The target was a HEPN domain-containing protein from Pyrobaculum.

Target sequence: MPPVHPKWLERHVRHMEEALRGAERGDAQWACYNAYVAVRALLMGLQGYDPYAPLPLLTALPSLVKKVVGNPAEGVLECAYCLERRLHDPDAVKCVKCADVISQALFPASTQWAR

Starting minibinder sequence: SRDERAAKALLAVVKALTRRLAGLKKLAKKNPGKVDKKKYKKAKKLLKEAKKVAKKVKKDPKPSPKRSARIEKLGNLVDEVMDLQYIVRNKIEA

Modelled complex:
Amino acid sequence: MPPVHPKWLERHVRHMEEALRGAERGDAQWACYNAYVAVRALLMGLQGYDPYAPLPLLTALPSLVKKVVGNPAEGVLECAYCLERRLHDPDAVKCVKCADVISQALFPASTQWAR
Amino acid sequence: SRDERAAKALLAVVKALTRRLAGLKKLAKKNPGKVDKKKYKKAKKLLKEAKKVAKKVKKDPKPSPKRSARIEKLGNLVDEVMDLQYIVRNKIEA
Repeated sequence: MPPVHPKWLERHVRHMEEALRGAERGDAQWACYNAYVAVRALLMGLQGYDPYAPLPLLTALPSLVKKVVGNPAEGVLECAYCLERRLHDPDAVKCVKCADVISQALFPASTQWAR
Repeated sequence: SRDERAAKALLAVVKALTRRLAGLKKLAKKNPGKVDKKKYKKAKKLLKEAKKVAKKVKKDPKPSPKRSARIEKLGNLVDEVMDLQYIVRNKIEA
């Protein structure tokens, strides 16, 4: 079985695409908010949360990453702090890059898990 | 505080969703055969509700469990409106 429900992956992908569109249009707030919630959606999916439930927003992103990953690499944790800070001081490039760093650390790049 | 950061971001995103709905309306008028009308109507309805909740969040800035619940509700509304606008826009632009 896949490690993440397809609906959570769909939510993650949609928010990442909107983050990229925001960066392309120079809309840093849009890019950063979408990057932030894209990572949160993936983290909810990794914990097996109901994919149709509301996305929880009150747990700080670094705390959520530590909960899901256990001992995250320093660069991954730095990106979580970056995304949290950039919610109110947006930088589209940093937000998209940080979301990508966290997402790659959470996604094994193996087709063998598809069984 | 987390509530303050979340509220500030969500208020800004509601404004962005309002601007993007105006753009989506223009696209829908130019491409009426490509519009998912059910999702488009729902996006408009939920954005109207999100604006009402956003006004309440802005109007009462004092930290409280009631305010935290409103911020959570606003986040859920914003997420659903974003997904609906995304689906509708992609269908028109496909």

All structures and binding outcomes described here were computed, and none was measured.

The first variant, R20F, was predicted to bind far more weakly than the starting design. In binder helix 1, Arg20 had formed a salt bridge with target Asp27 and rested against Trp30, although it lay near the like-charged Arg25. Phenylalanine could not make that bridge, but the variant had no reliably placed complex, so the cause remained uncertain.

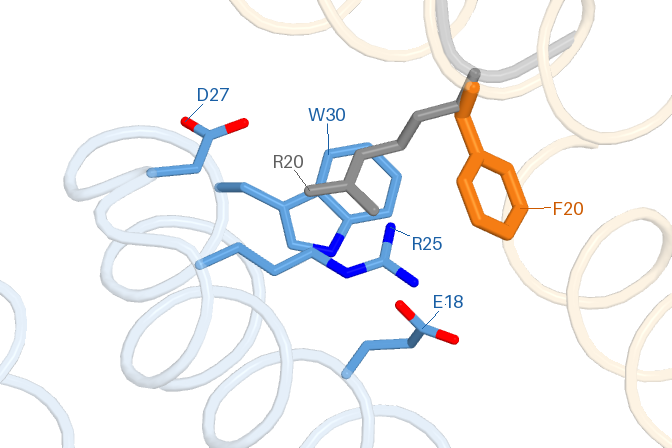
R20F, laid onto the starting pose near target Glu18, Arg25, Asp27 and Trp30, with the old side chain gray, the new one orange and target residues blue. Dashes in these pictures mark polar contacts in a single prediction; the text follows the consensus of the predictions, so the two can differ.

Predicted affinity fell sharply from the starting design with M82R, in helix 3. Met82 had packed against target His15, Trp30 and Tyr33, and no dependable binding mode emerged for the mutant. Burying a charge among these rings was probably costly.

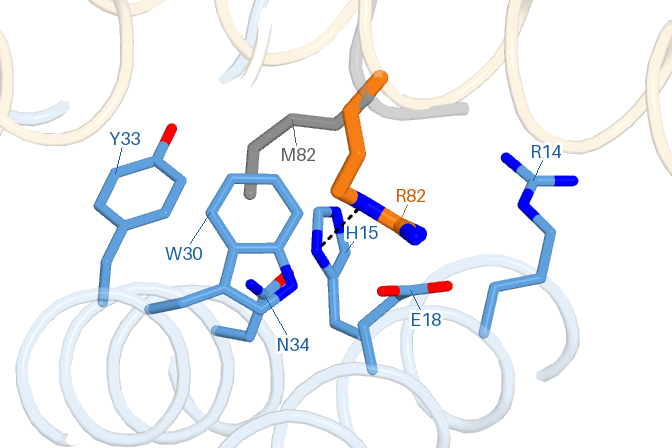
M82R beside target His15, Trp30 and Tyr33.

Together, A9L and Y86R were far inferior to the starting design by the score. Ala9, in helix 1, had touched target Leu87, while Tyr86, in helix 3, had lain against target Arg14 and Glu18 and hydrogen-bonded to Glu17. The new complex could not be modelled with confidence, and the loss could not be assigned to either mutation.

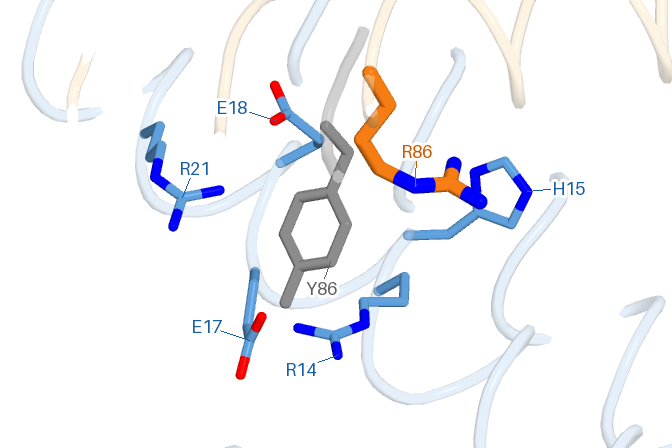
Y86R, one of the paired mutations, with target Arg14, Glu17 and Glu18.

Y86I improved predicted binding over the starting design and became the current lead. Isoleucine gave up the hydrogen bond to target Glu17 but kept the packing against Arg14 and Glu18. Nearby, binder Asp83 gained a hydrogen bond to target His15, and binder Arg89 met target Arg21. The smaller side chain may have let helix 3 settle more favorably.

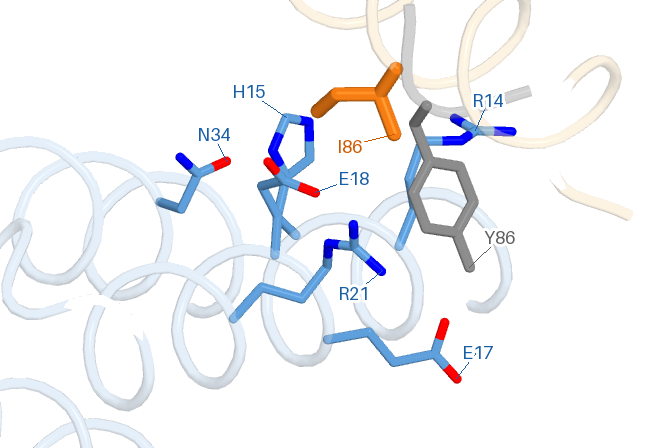
Y86I among target Arg14, His15, Glu17, Glu18 and Arg21.

On this background, D83Q was predicted to destabilize the complex severely. Asp83, in helix 3, had formed salt bridges with target Arg11 and Arg14 besides its bond to His15, whereas glutamine only grazed all three. Binder Asp79 also switched its salt bridge from target Arg11 to Arg40. This basic patch appeared to need a negative charge, which an amide could not supply.

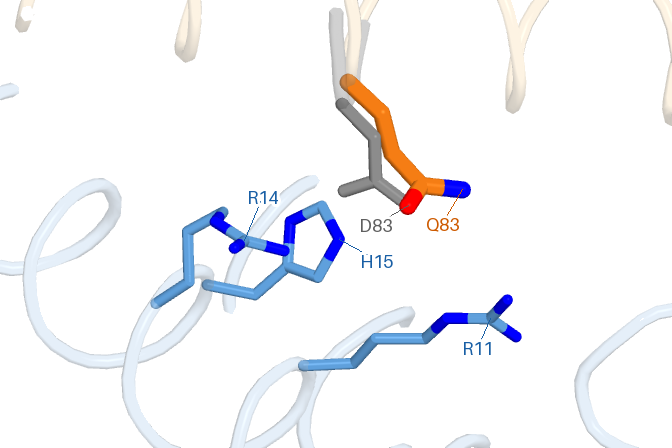
D83Q facing target Arg11, Arg14 and His15.

The M82Y variant was predicted to bind much more weakly than the current lead. The contacts of methionine with target His15, Trp30 and Tyr33 gave way to an uncertain placement of the binder. A rigid, bulky ring may have been unable to fit where a flexible chain had.

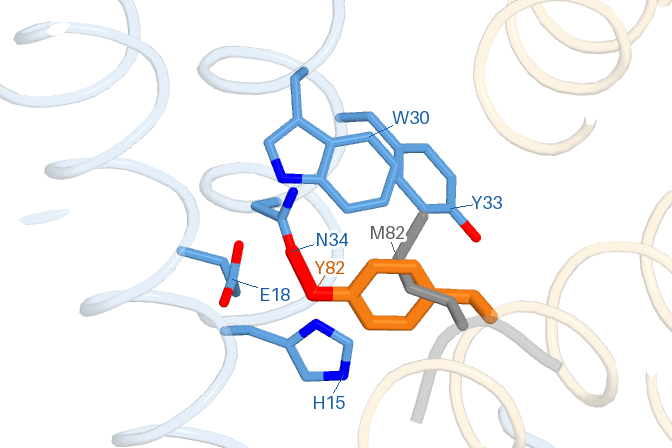
M82Y with target His15, Trp30, Tyr33 and Asn34.

With D83S, predicted binding was greatly reduced. No trustworthy model of the complex resulted, but serine lacked both the charge and the reach with which aspartate had engaged target Arg11, Arg14 and His15. The loss with two neutral polar residues of different lengths pointed to the carboxylate as the important feature.

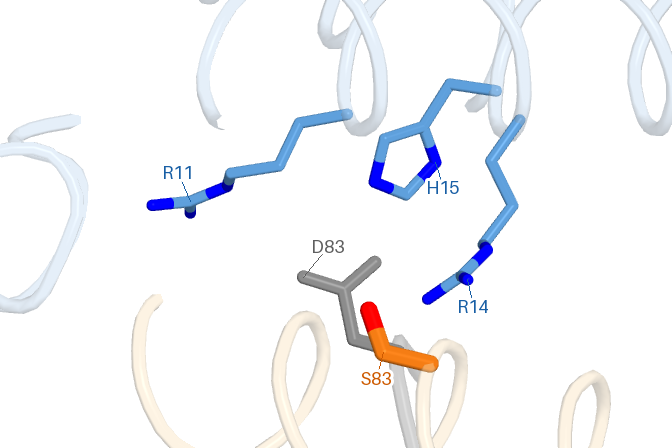
D83S next to target Arg11, Arg14 and His15.

E93Y, at the end of helix 3, caused a steep fall in predicted affinity. Glu93 had formed a salt bridge with target Arg21, while tyrosine found no lasting partner on the target. The ion pair seemed to matter despite its position near the binder's terminus.

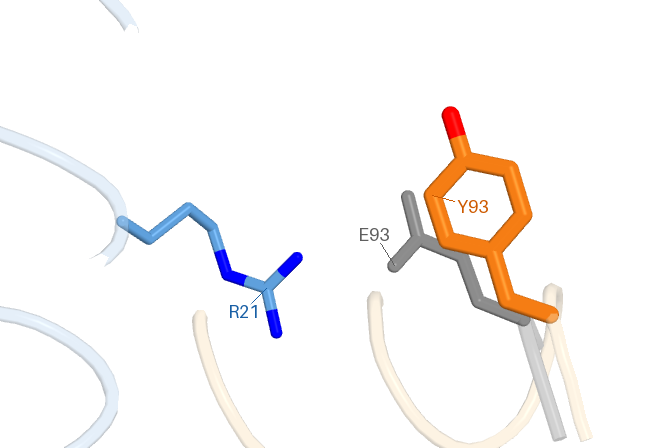
E93Y and target Arg21.

The helix 1 mutation V13M was predicted to bind more tightly, and it joined Y86I in the current lead. Valine had reached only target Tyr33, but methionine also packed against Gln29 and Trp30, suggesting that the longer nonpolar chain covered this aromatic surface more fully. Elsewhere, binder Arg2 replaced Arg5 as the salt-bridge partner of target Glu84 while nearing the like-charged target Arg40, and binder Asp79 lost its bridge to target Arg11.

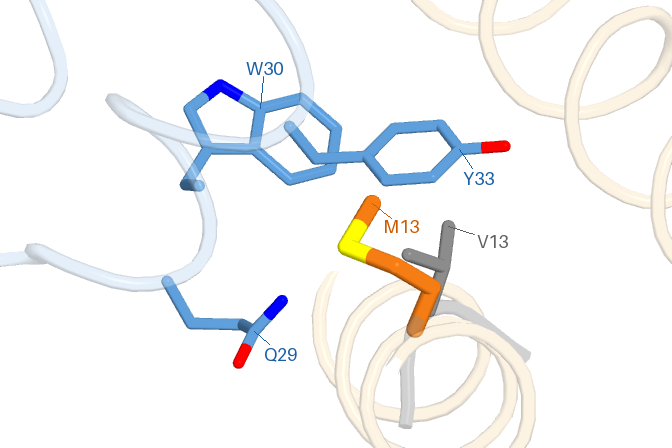
V13M against target Gln29, Trp30 and Tyr33.

Predicted binding was essentially unchanged by R5Q, also in helix 1, and the mutation was not kept. Arginine and glutamine both lay against target His88. Because Arg5 had no salt bridge in the current lead, there was presumably little to lose by removing its charge.

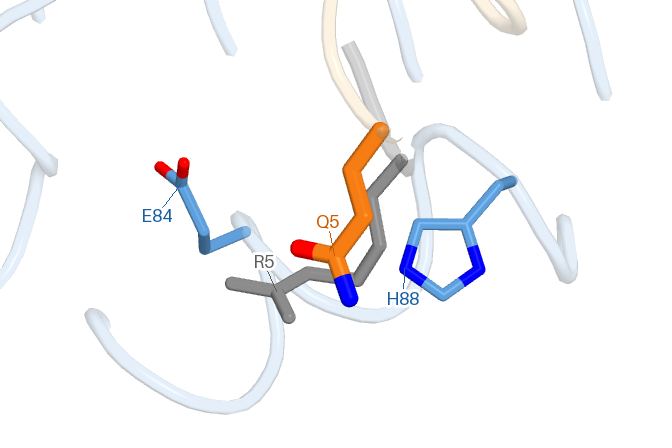
R5Q near target Glu84 and His88.

By the score, G75A in helix 3 was markedly inferior to the current lead. Glycine had only brushed target Tyr33 and Leu57. Alanine packed against Leu57, but binder Asp79 lost its hydrogen bond and packing with target Tyr33 while regaining the bridge to Arg11, and binder Met82 lost contact with target Asn34. The added methyl group may have shifted the helix at a point of close approach.

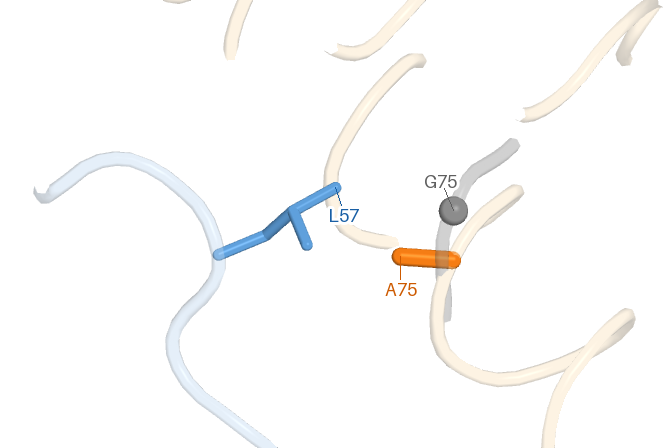
G75A beside target Leu57.

Predicted affinity rose with R20D, which was carried forward. In the current lead, Arg20 had bridged to target Glu18 and Asp27 while lying close to Arg25; aspartate retained only the packing against Trp30. New contacts appeared between binder Ala16 and target Trp30 and between binder Glu72 and target Pro56, and binder Asp79 formed a salt bridge with target Arg40. Relief of repulsion from Arg25 could not be the whole explanation, since R20F had also removed the positive charge. A short polar residue perhaps allowed a closer fit that a bulky ring did not.

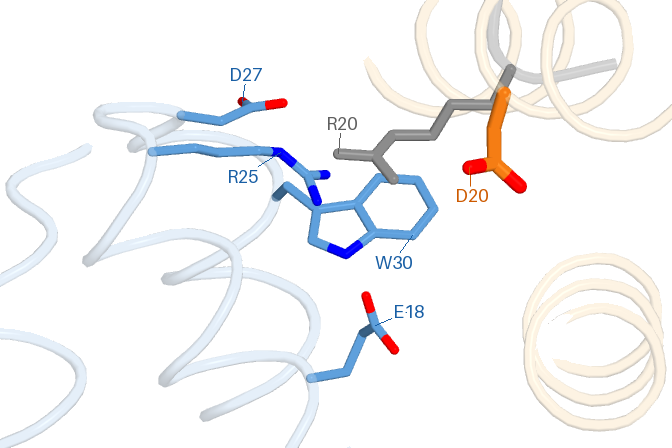
R20D with target Glu18, Arg25, Asp27 and Trp30.

K8F, in helix 1, was predicted to destabilize the complex strongly. Lys8 had leaned on target His88, and the phenylalanine variant could not be positioned reliably. That modest contact did not account for so large a loss.

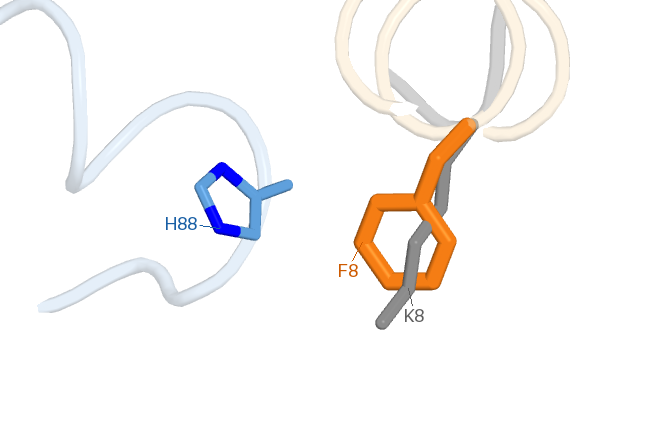
K8F, laid onto the earlier design's pose, beside target His88.

Further along helix 1, G23E left predicted binding about the same and was not retained. Neither glycine nor glutamate made a persistent contact with the target, consistent with a position outside the interface.

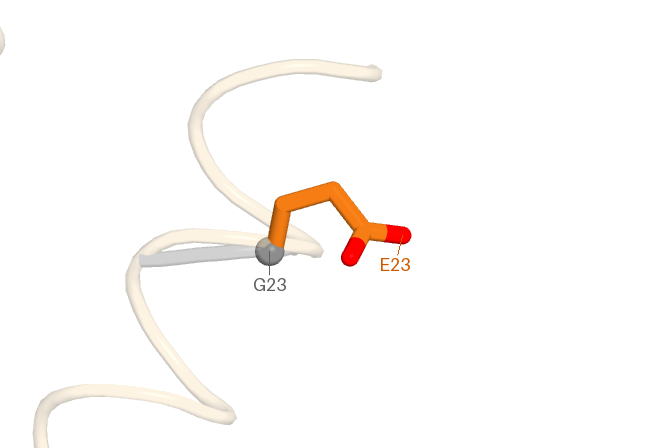
G23E, with no target residue close enough to be drawn.

The R5A variant was comparable to the current lead by the score, so Arg5 stayed. Even alanine preserved the contact with target His88. Taken with R5Q, this suggested that neither length nor charge was important here in these backgrounds.

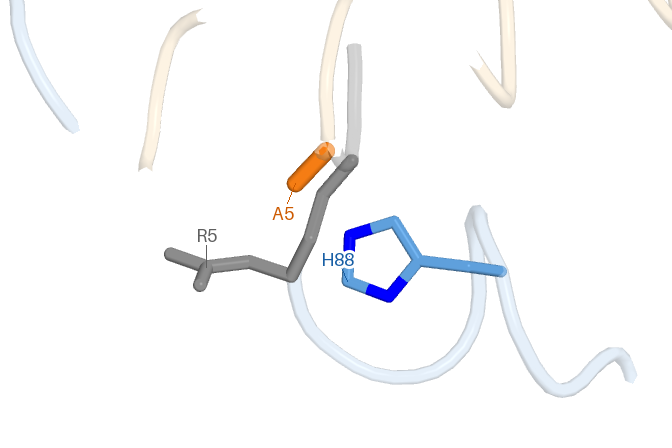
R5A next to target His88.

The combination of A9D and M82L was predicted to stabilize the complex, and both mutations entered the current lead. Asp9 kept alanine's contact with target Leu87 and added a salt bridge to Arg86 in the same target loop. Leu82 kept methionine's packing against target His15, Trp30, Tyr33 and Asn34 but no longer reached Val37. Binder Arg5 moved from target His88 back to Glu84, and binder Met13 exchanged target Gln29 for Leu87. The new ion pair and a compact hydrophobic fit were both plausible contributors, but no variant separated them.

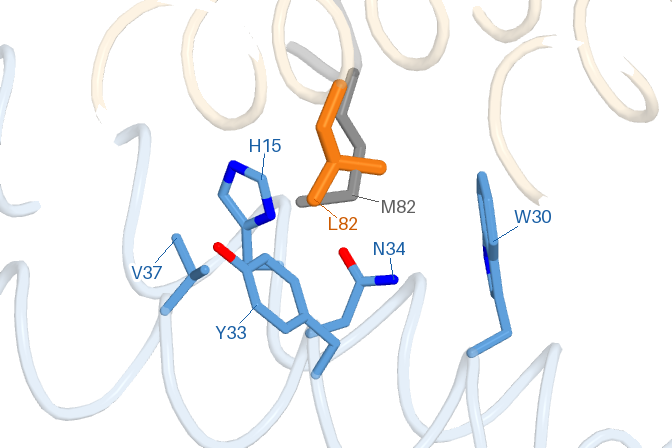
M82L, one of the paired mutations, among target His15, Trp30, Tyr33, Asn34 and Val37.

Predicted affinity held roughly steady with A6I, in helix 1, which was not adopted. Alanine had scarcely reached target Leu58, whereas isoleucine packed against it. The added nonpolar contact brought no evident benefit, for reasons the contacts did not reveal.

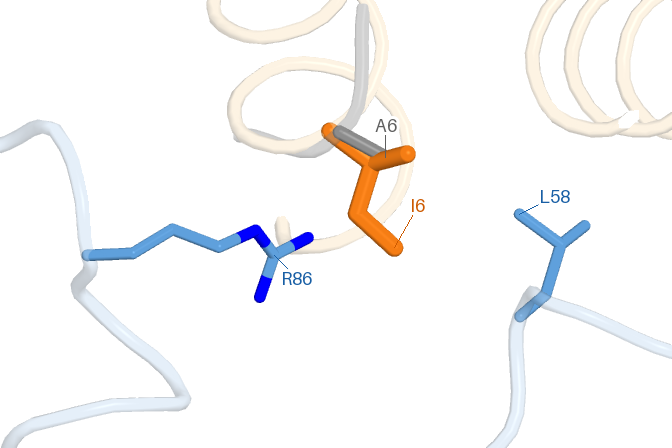
A6I near target Leu58 and Arg86.

The best design overall carried A9D, V13M, R20D, M82L and Y86I, and was predicted to bind far more tightly than the starting design, with a confidently modelled interface.

Its sequence was: SRDERAAKDLLAMVKALTRDLAGLKKLAKKNPGKVDKKKYKKAKKLLKEAKKVAKKVKKDPKPSPKRSARIEKLGNLVDEVLDLQIIVRNKIEA

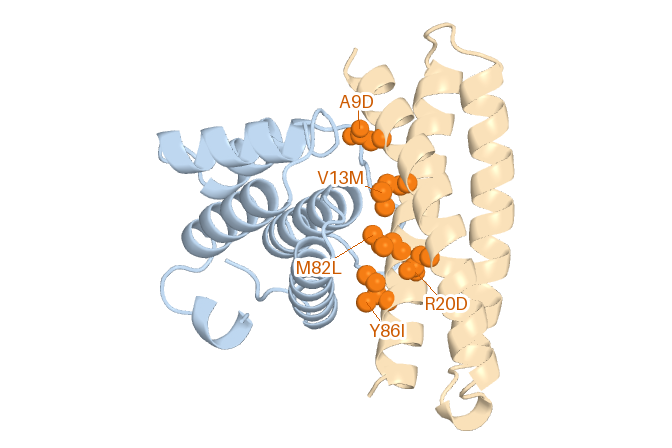
The whole final complex, with the target pale blue, the binder pale orange and the side chains that differ from the start as orange spheres.

Overall, the predictions favored a binder that covered target Trp30 and Tyr33 with aliphatic side chains from helices 1 and 3: methionine at position 13 and leucine or methionine at 82, supported by Ala16, Leu17 and Val78. They preferred isoleucine to tyrosine at binder position 86, aspartate to arginine or phenylalanine at 20, and glycine to alanine at 75. Around this center, they favored acidic binder residues facing target arginines, most clearly Asp83 opposite Arg11 and Arg14, and Glu93 opposite Arg21. The pairing of binder Asp79 with target Arg40, and of binder Asp9 with target Arg86, fitted the same pattern, though neither was tested alone.

Binder positions 5, 6 and 23 tolerated the mutations tried without a predicted gain. The changes to avoid, by these predictions, were arginine or tyrosine at 82, neutral residues at 83, added bulk at 75, and the aromatic replacements tried at 8, 20 and 93.